# Fitting a minibinder to a Vibrio DUF4123 protein

A lone tyrosine on a helix stands out in a site otherwise made of strands and loops. It belongs to our target, a DUF4123 domain-containing protein from the Vibrio harveyi group.

Target sequence, possibly a single domain: MNLHEPTENLVHWLIIDTIRAPKVTAWAARSEAFDGMVKLYLHSPLEHRLAVSPVVLKLKRSSENGHEKVLGSFAQDYALRSSGVLVSFPATQTDEAVLAHLRNLLIVQIQRHLSLFQFYSSVFWQKHHTMMNVADISVVLGPMTCLSWCDEQQQWHHIEREAHRSEHTPRPTLTVPYHLTSDFSQGA

Starting binder, 67 residues: SDLTIYVDTEEIDTDDEDEDLYTIRVKVEDKEKNQILYLSYYGPEVNEETLKDAIDLALVIFNLYFN

The two are predicted to dock like this:
């Protein structure tokens, strides 16, 4: 059985940090590859900070080949590629369900502490992706098939759902081994 | 009760010699209530604006969880 048979078409979104890449709105407008843009923080615990929210850019639901140019432009621009990720999900998922999932990921519990989870940072994924186990990947992906980032050498990497998971999926909790071990000086 | 805020930054070496990446780390602590939030904030610059943004975000998250 081919893993693609349950999903006919994939929907693709770029999620880009507007603080690190302030040109993103102008770039998206000129690219003509997007048919929607929403603020990630809207309807989230961080809604009071919309002015610094990452943006979700919805690639047009066109043929598979329609995305190569805009993704190439993204990867060639240091500020863009270092500041965002590409997520992919089956067209059977609603935008609302995927947005709710992404907004829920913004604040995670790791061990005893809360952490802002910047899942839209390529720096995070490049540094920490090998520390994520199958359960953590399942929590991050939720309704999504794949999350991809572009490294400093403009090479694409990804995490994706394990192919042989059973139809019954346990409700995962976030158990990322990522530790926010701090070398903070005392008395700052 | 009083909150203590610690800020630390670290430059991250990259293959792109034209620009650097930085980690801004913020710790918010209420020692009386034993409440701690850690935030790691990545960006291309460390300046007054980016430090303020990281601190403000950490405070929003701290208040959300512990308020």
């Amino acid at each position: 059985m081919n893993l693609h048979e349950p999903t006919e078409n994939l929907v693709h979104w770029l999620i880009i940090d507007t603080i690190r890449a302030p040109k993103v709105t102008a770039w998206a407008a000129r690219s003509e590859a997007f048919d929607g843009m929403v603020k990630l923080y809207l309807h989230s615990p961080l809604e009071h900070r919309l002015a610094v929210s990452p943006v979700v850019l919805k690639l047009k639901r066109s043929s598979e080949n329609g995305h190569e140019k805009v993704l190439g432009s993204f990867a060639q621009d240091y500020a863009l590629r270092s500041s965002g990720v590409l997520v992919s999900f089956p067209a059977t998922q609603t935008d609302e369900a995927v947005l709710a999932h992404l907004r829920n990921l913004l604040i995670v519990q790791i061990q005893r502490h809360l952490s802002l989870f910047q899942f839209y940072s390529s720096v995070f994924w490049q540094k920490h992706h090998t520390m994520m186990n199958v359960a953590d990947i399942s929590v991050v992906l939720g309704p999504m098939t794949c999350l991809s980032w572009c490294d400093e050498q403009q090479q694409w990497h990804h995490i994706e759902r394990e192919a042989h998971r059973s139809e019954h999926t346990p409700r995962p909790t976030l158990t990322v081994p990522y530790h926010l071990t701090s070398d903070f000086s005392q008395g700052a | 009760s009083d909150l203590t805020i610690y800020v630390d930054t670290e430059e991250i070496d990259t293959d792109d010699e034209d620009e650097d990446l930085y980690t801004i780390r913020v710790k918010v602590e209420d020692k009386e209530k034993n409440q701690i939030l850690y935030l790691s904030y990545y960006g291309p610059e460390v300046n007054e604006e980016t430090l303020k943004d990281a601190i403000d975000l950490a405070l929003v998250i701290f208040n959300l969880y512990f308020n």

All structures and effects here come from computation, and none from experiment. Each round mutates the reference, meaning the best design so far.

## Round 1: L to S at position 21, L to R at position 39

Q: What happens when two binder leucines turn polar?

A: Predicted binding is weaker, and no reliable pose emerges. Loop residue L21 lay against target Y78 and V123, and strand residue L39 against target L116, so lost hydrophobic packing is a plausible cause.

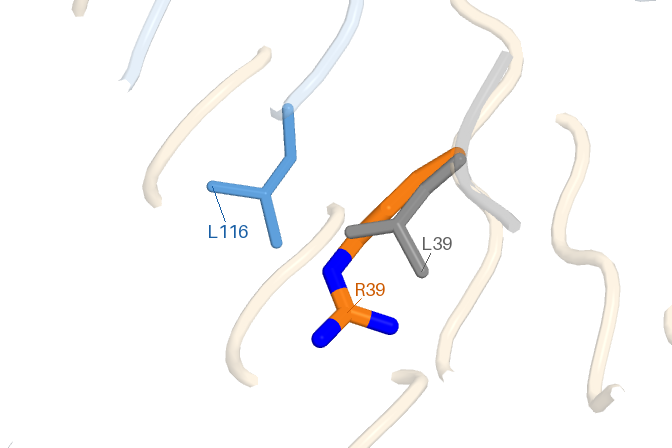
L to R at position 39, overlaid on the earlier pose near target L116, with the old side chain gray, the new orange and the target blue. These views use one predicted model apiece and draw its polar contacts as dashes; only those that persist from model to model count as bonds in the text.

## Round 2: Y to L at position 41, G to D at position 43

Q: How does the binder's third strand take this pair?

A: The modelled interface improves, and both mutations are kept. Position 41 trades packing on target I19 for light contact with L116 and Q118, while position 43 grazes target I19 instead of R20. Such faint contacts hardly explain the gain.

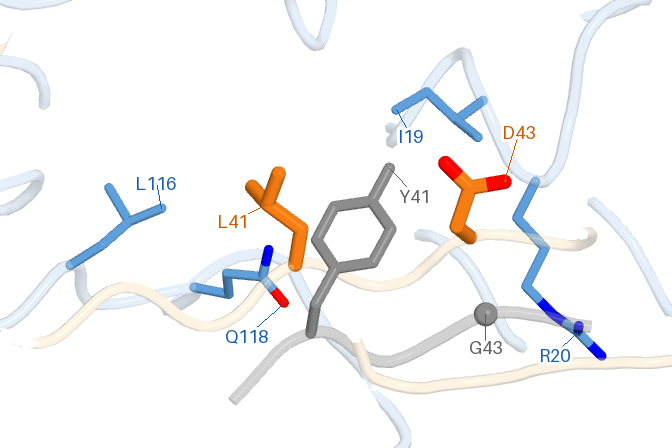
Y to L at position 41 and G to D at position 43, with target I19, R20, L116 and Q118.

## Round 3: T to I at position 23, Y to I at position 38

Q: What do isoleucines do on the second and third strands?

A: They come out ahead in the prediction and join the reference. Binder I23 brushes target Q186. Position 38 keeps its backbone hydrogen bonds to target L114 and L116, but rests on T181 instead of H113, S115 and F184. Binder D8 and K27 also leave F184. Isoleucine's preference for strands may outweigh the lost packing.

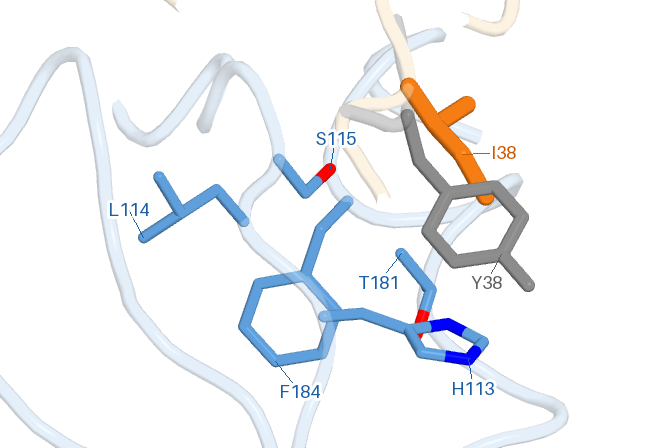
Y to I at position 38, with target H113, L114, S115, T181 and F184.

## Round 4: D to Y at position 15, E to I at position 19, Y to L at position 65

Q: What follows from replacing two loop acids and a helix tyrosine?

A: A large predicted loss, with no dependable pose. Binder D15 and E19 had little or no target contact, whereas Y65 nestled against target P45, I107 and L114, its backbone bonding to R171. That makes the lost ring the leading suspect.

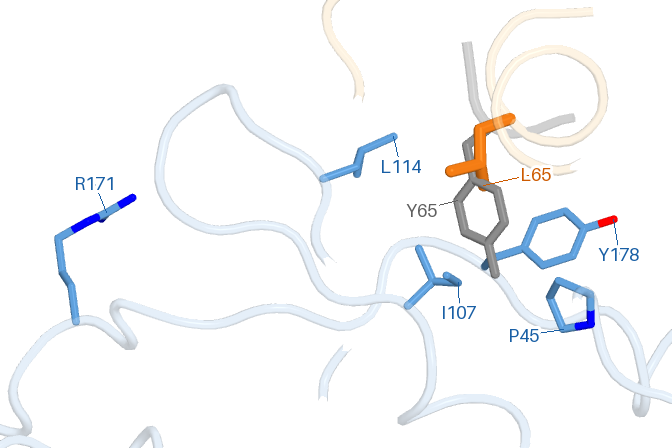
Y to L at position 65, with target P45, I107, L114 and R171.

## Round 5: I to T at position 36, S to P at position 40

Q: How do threonine and proline fare in the third strand?

A: The modelled interface deteriorates. Binder T36 adds a hydrogen bond to target H113, but position 40 loses its backbone bond to target S185 and leans on L116 instead. Proline lacks an amide hydrogen and may unsettle the strand.

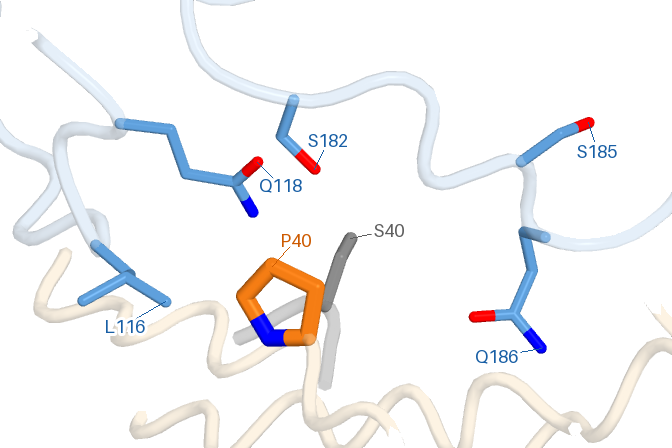
S to P at position 40, with target L116, S185 and Q186.

## Round 6: E to L at position 19, I to E at position 61

Q: Suppose a negative charge moves from loop to helix?

A: Predicted affinity is far lower, and the binder's placement becomes uncertain. Binder E19 had no steady partner, but I61 sat on target L46 and I107, where burying a charge would probably be costly.

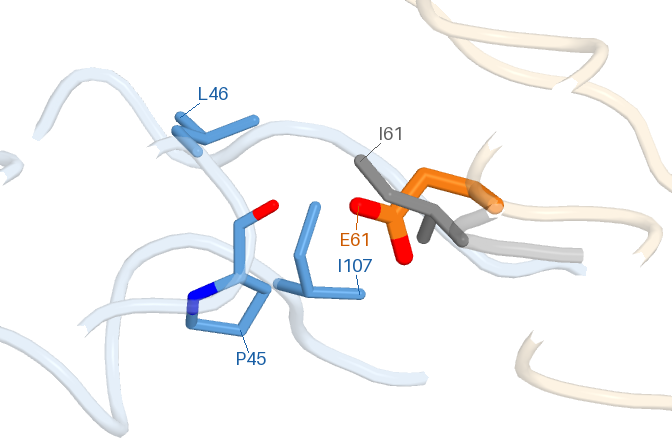
I to E at position 61, with target P45, L46 and I107.

## Round 7: L to Y at position 41, F to W at position 66

Q: What does extra aromatic bulk on strand and helix bring?

A: A predicted loss. The pose shifts, with position 41 moving from target R49 to L116 and Q118, while position 66 stays on target L114. Either larger side chain could be displacing the binder.

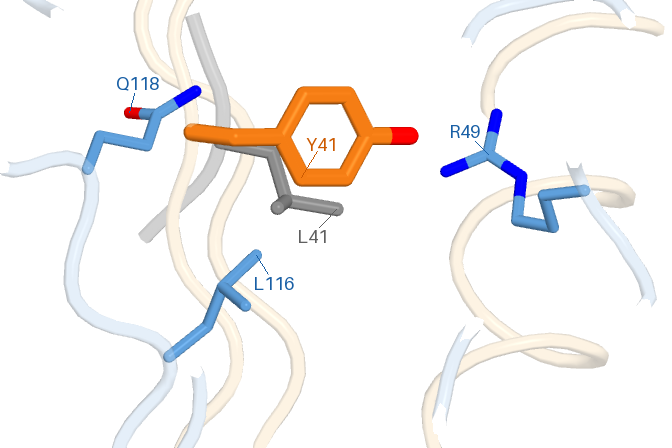
L to Y at position 41, the old binder overlaid on the new pose, with target R49, L116 and Q118.

## Round 8: I to V at position 36, L to F at position 37, Y to W at position 65

Q: What if three hydrophobic side chains change size?

A: The variant comes out far behind in the prediction, without a trustworthy pose. Binder I36 lay on target H113, and both L37 and Y65 on target L114. Enlarging two residues around one leucine may crowd it.

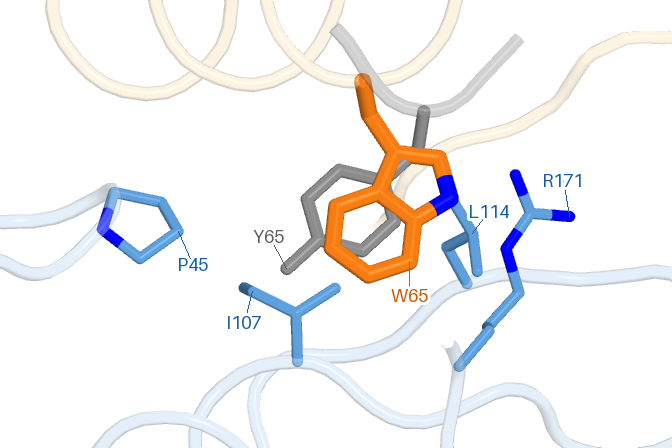
Y to W at position 65, with target P45, I107, L114 and R171.

## Round 9: L to F at position 39, F to M at position 66

Q: And if the strand gains a ring while the helix sheds one?

A: Predicted binding is weaker. Binder F39 still meets target L116, but M66 only skims target L114. The pose shifts: binder Y42 swaps packing on target R20 for a backbone bond to Q118, and binder I36 and I38 lose backbone bonds to target L114 and L116, respectively. The disrupted strand pairing likely matters.

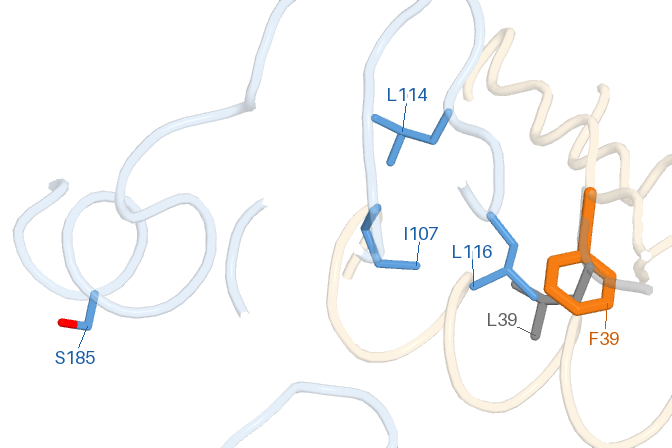
L to F at position 39, with target I107, L114 and L116.

## Round 10: L to A at position 21, I to T at position 23, I to L at position 38

Q: What comes of trimming a loop leucine and replacing two strand isoleucines?

A: Predicted affinity is lower. Positions 21 and 23 lose faint contacts. Binder L38 keeps the strand pairing and, along with Y6, D8 and R25, picks up target F184. Added contacts are no guarantee of improvement, and strand preference may again count for more.

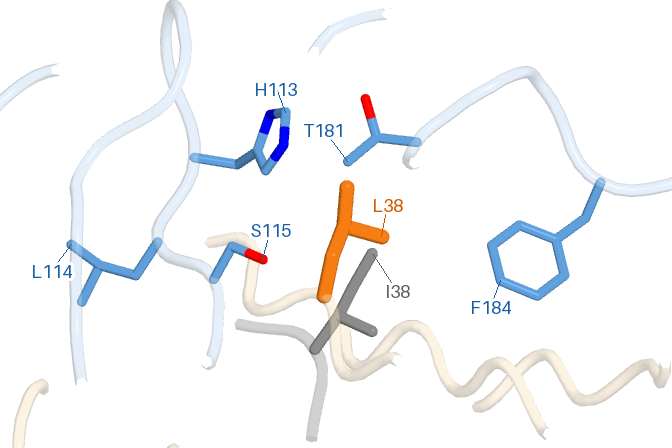
I to L at position 38, with target L114, S115, T181 and F184.

## Round 11: E to P at position 19, Y to T at position 65

Q: How does a loop proline combine with a helix threonine?

A: The modelled interface deteriorates sharply, leaving no convincing pose. Threonine is probably too short to span target P45, I107 and L114 as tyrosine did, although the proline may also contribute.

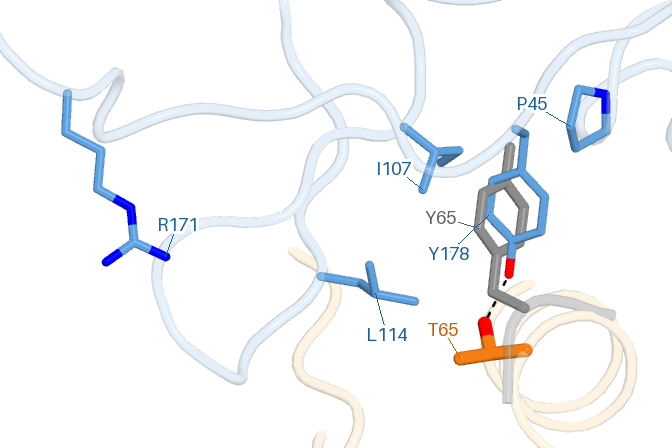
Y to T at position 65, with target P45, I107, L114 and R171.

## Round 12: D to P at position 15, P to H at position 44, F to Y at position 66

Q: What about two loop mutations and a hydroxyl near the helix's end?

A: A large predicted gain makes this the new reference. Two glancing contacts become firm: binder P15 packs against target Y78, and binder H44 against target I19, also hydrogen bonding to its backbone. Position 66 remains on target L114. The loops plausibly drive the gain, but no mutation is tested alone.

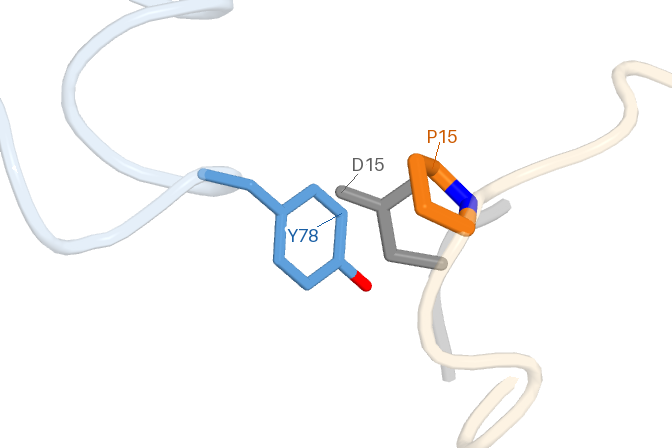
D to P at position 15, the old binder overlaid on the new pose, with target Y78.

## Round 13: D to S at position 8, V to R at position 60

Q: What happens when the first strand loses an acid and the helix gains a base?

A: Predicted affinity is about the same, so the reference stays. Position 8 has no steady partner either way. Binder R60 adds a hydrogen bond to the existing packing on target H48, perhaps merely replacing one with water.

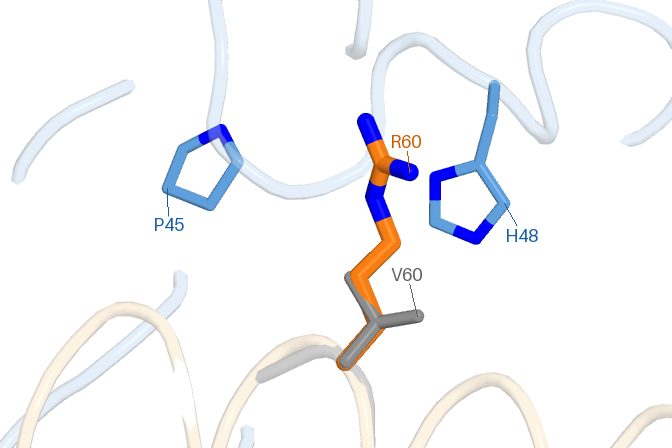
V to R at position 60, with target P45 and H48.

## Round 14: K to R at position 27, N to D at position 34, L to F at position 41

Q: How do three fairly conservative strand mutations fare?

A: They come out behind in the prediction. Binder D34 turns packing on target R112 into a salt bridge, R27 grazes target Y178, and position 41 brushes target L46 instead of L116. These contacts leave the loss unexplained.

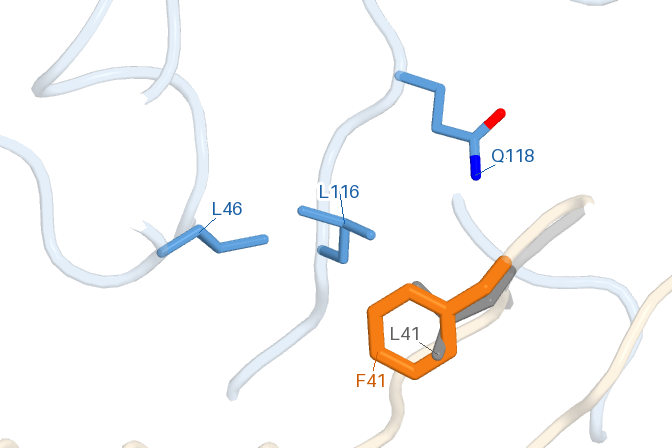
L to F at position 41, with target L46, L116 and Q118.

## Round 15: L to M at position 37, I to Y at position 61

Q: What do a strand methionine and a helix tyrosine change?

A: Predicted binding is much weaker, and the pose is unresolved. Binder L37 rested on target L114, and I61 among target P45, L46 and I107, a space that may be too tight for tyrosine.

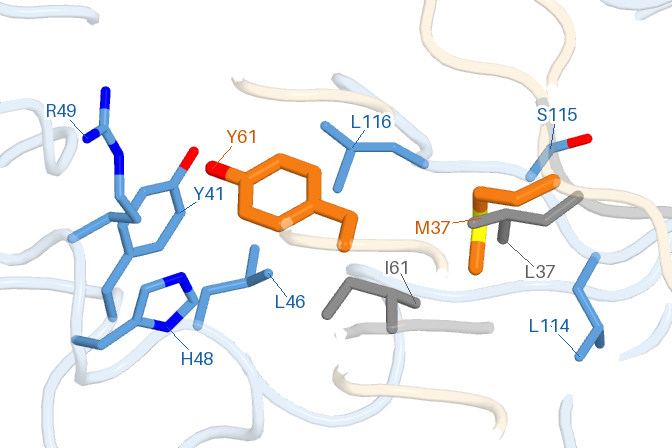
I to Y at position 61 and L to M at position 37, with target L46, H48, R49 and L114.

## Round 16: R to D at position 25, L to A at position 64

Q: What follows a charge reversal on the second strand and a shorter helix side chain?

A: The prediction is essentially unchanged, and the reference stands. Position 25 lets go of target F184 and position 64 of target P45, suggesting that both contacts are dispensable.

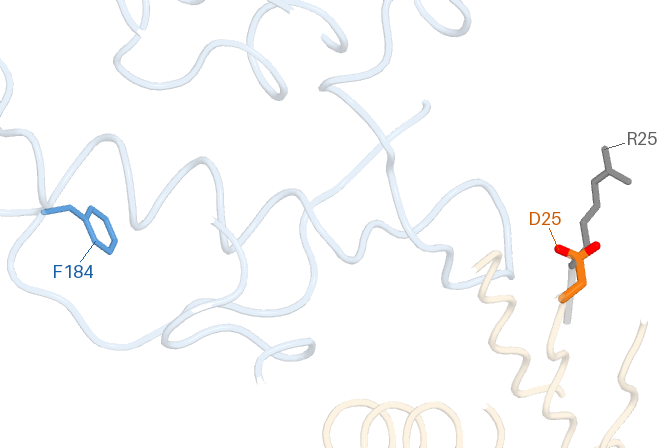
R to D at position 25, with target F184.

## What this target wants

The best design is that of round 12, which also carries the mutations of rounds 2 and 3. Its predicted binding is far stronger than the starting binder's, and its interface is modelled with confidence.

Final sequence: SDLTIYVDTEEIDTPDEDEDLYIIRVKVEDKEKNQILILSLYDHEVNEETLKDAIDLALVIFNLYYN

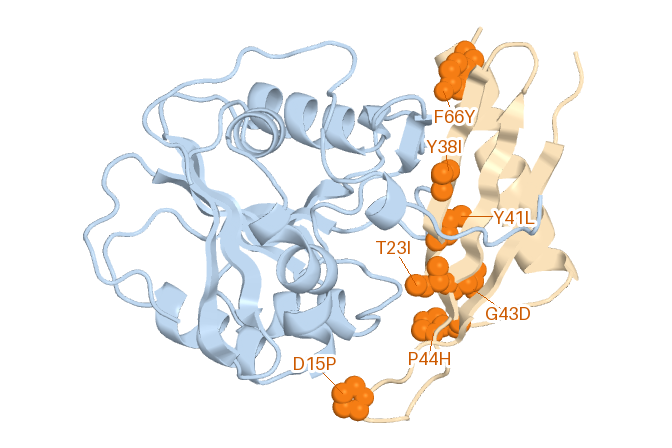
The final complex, with the target pale blue, the binder pale orange and side chains that differ from the start as orange spheres.

Because mutations always come in groups, preferences at single positions are inferences. The predictions favor a binder strand paired with target L114 and L116 through positions 36 and 38, with isoleucine at both and leucine at 37 and 39. On the binder helix they favor isoleucine at 61 and tyrosine at 65, covering target P45, L46, I107 and L114, with a single aromatic ring at 66. In the loops they favor proline at 15 against target Y78 and histidine at 44 against target I19.

They disfavor charge or extra bulk at binder positions 39 and 61, replacing the tyrosine at 65, proline at 40 and aromatic rings at 41. Replacing binder E19 also accompanies large predicted losses, though always alongside a mutation at 61 or 65. Extra packing on target F184 and new polar bonds to target H48, R112 or H113 bring no predicted gain in the combinations tried.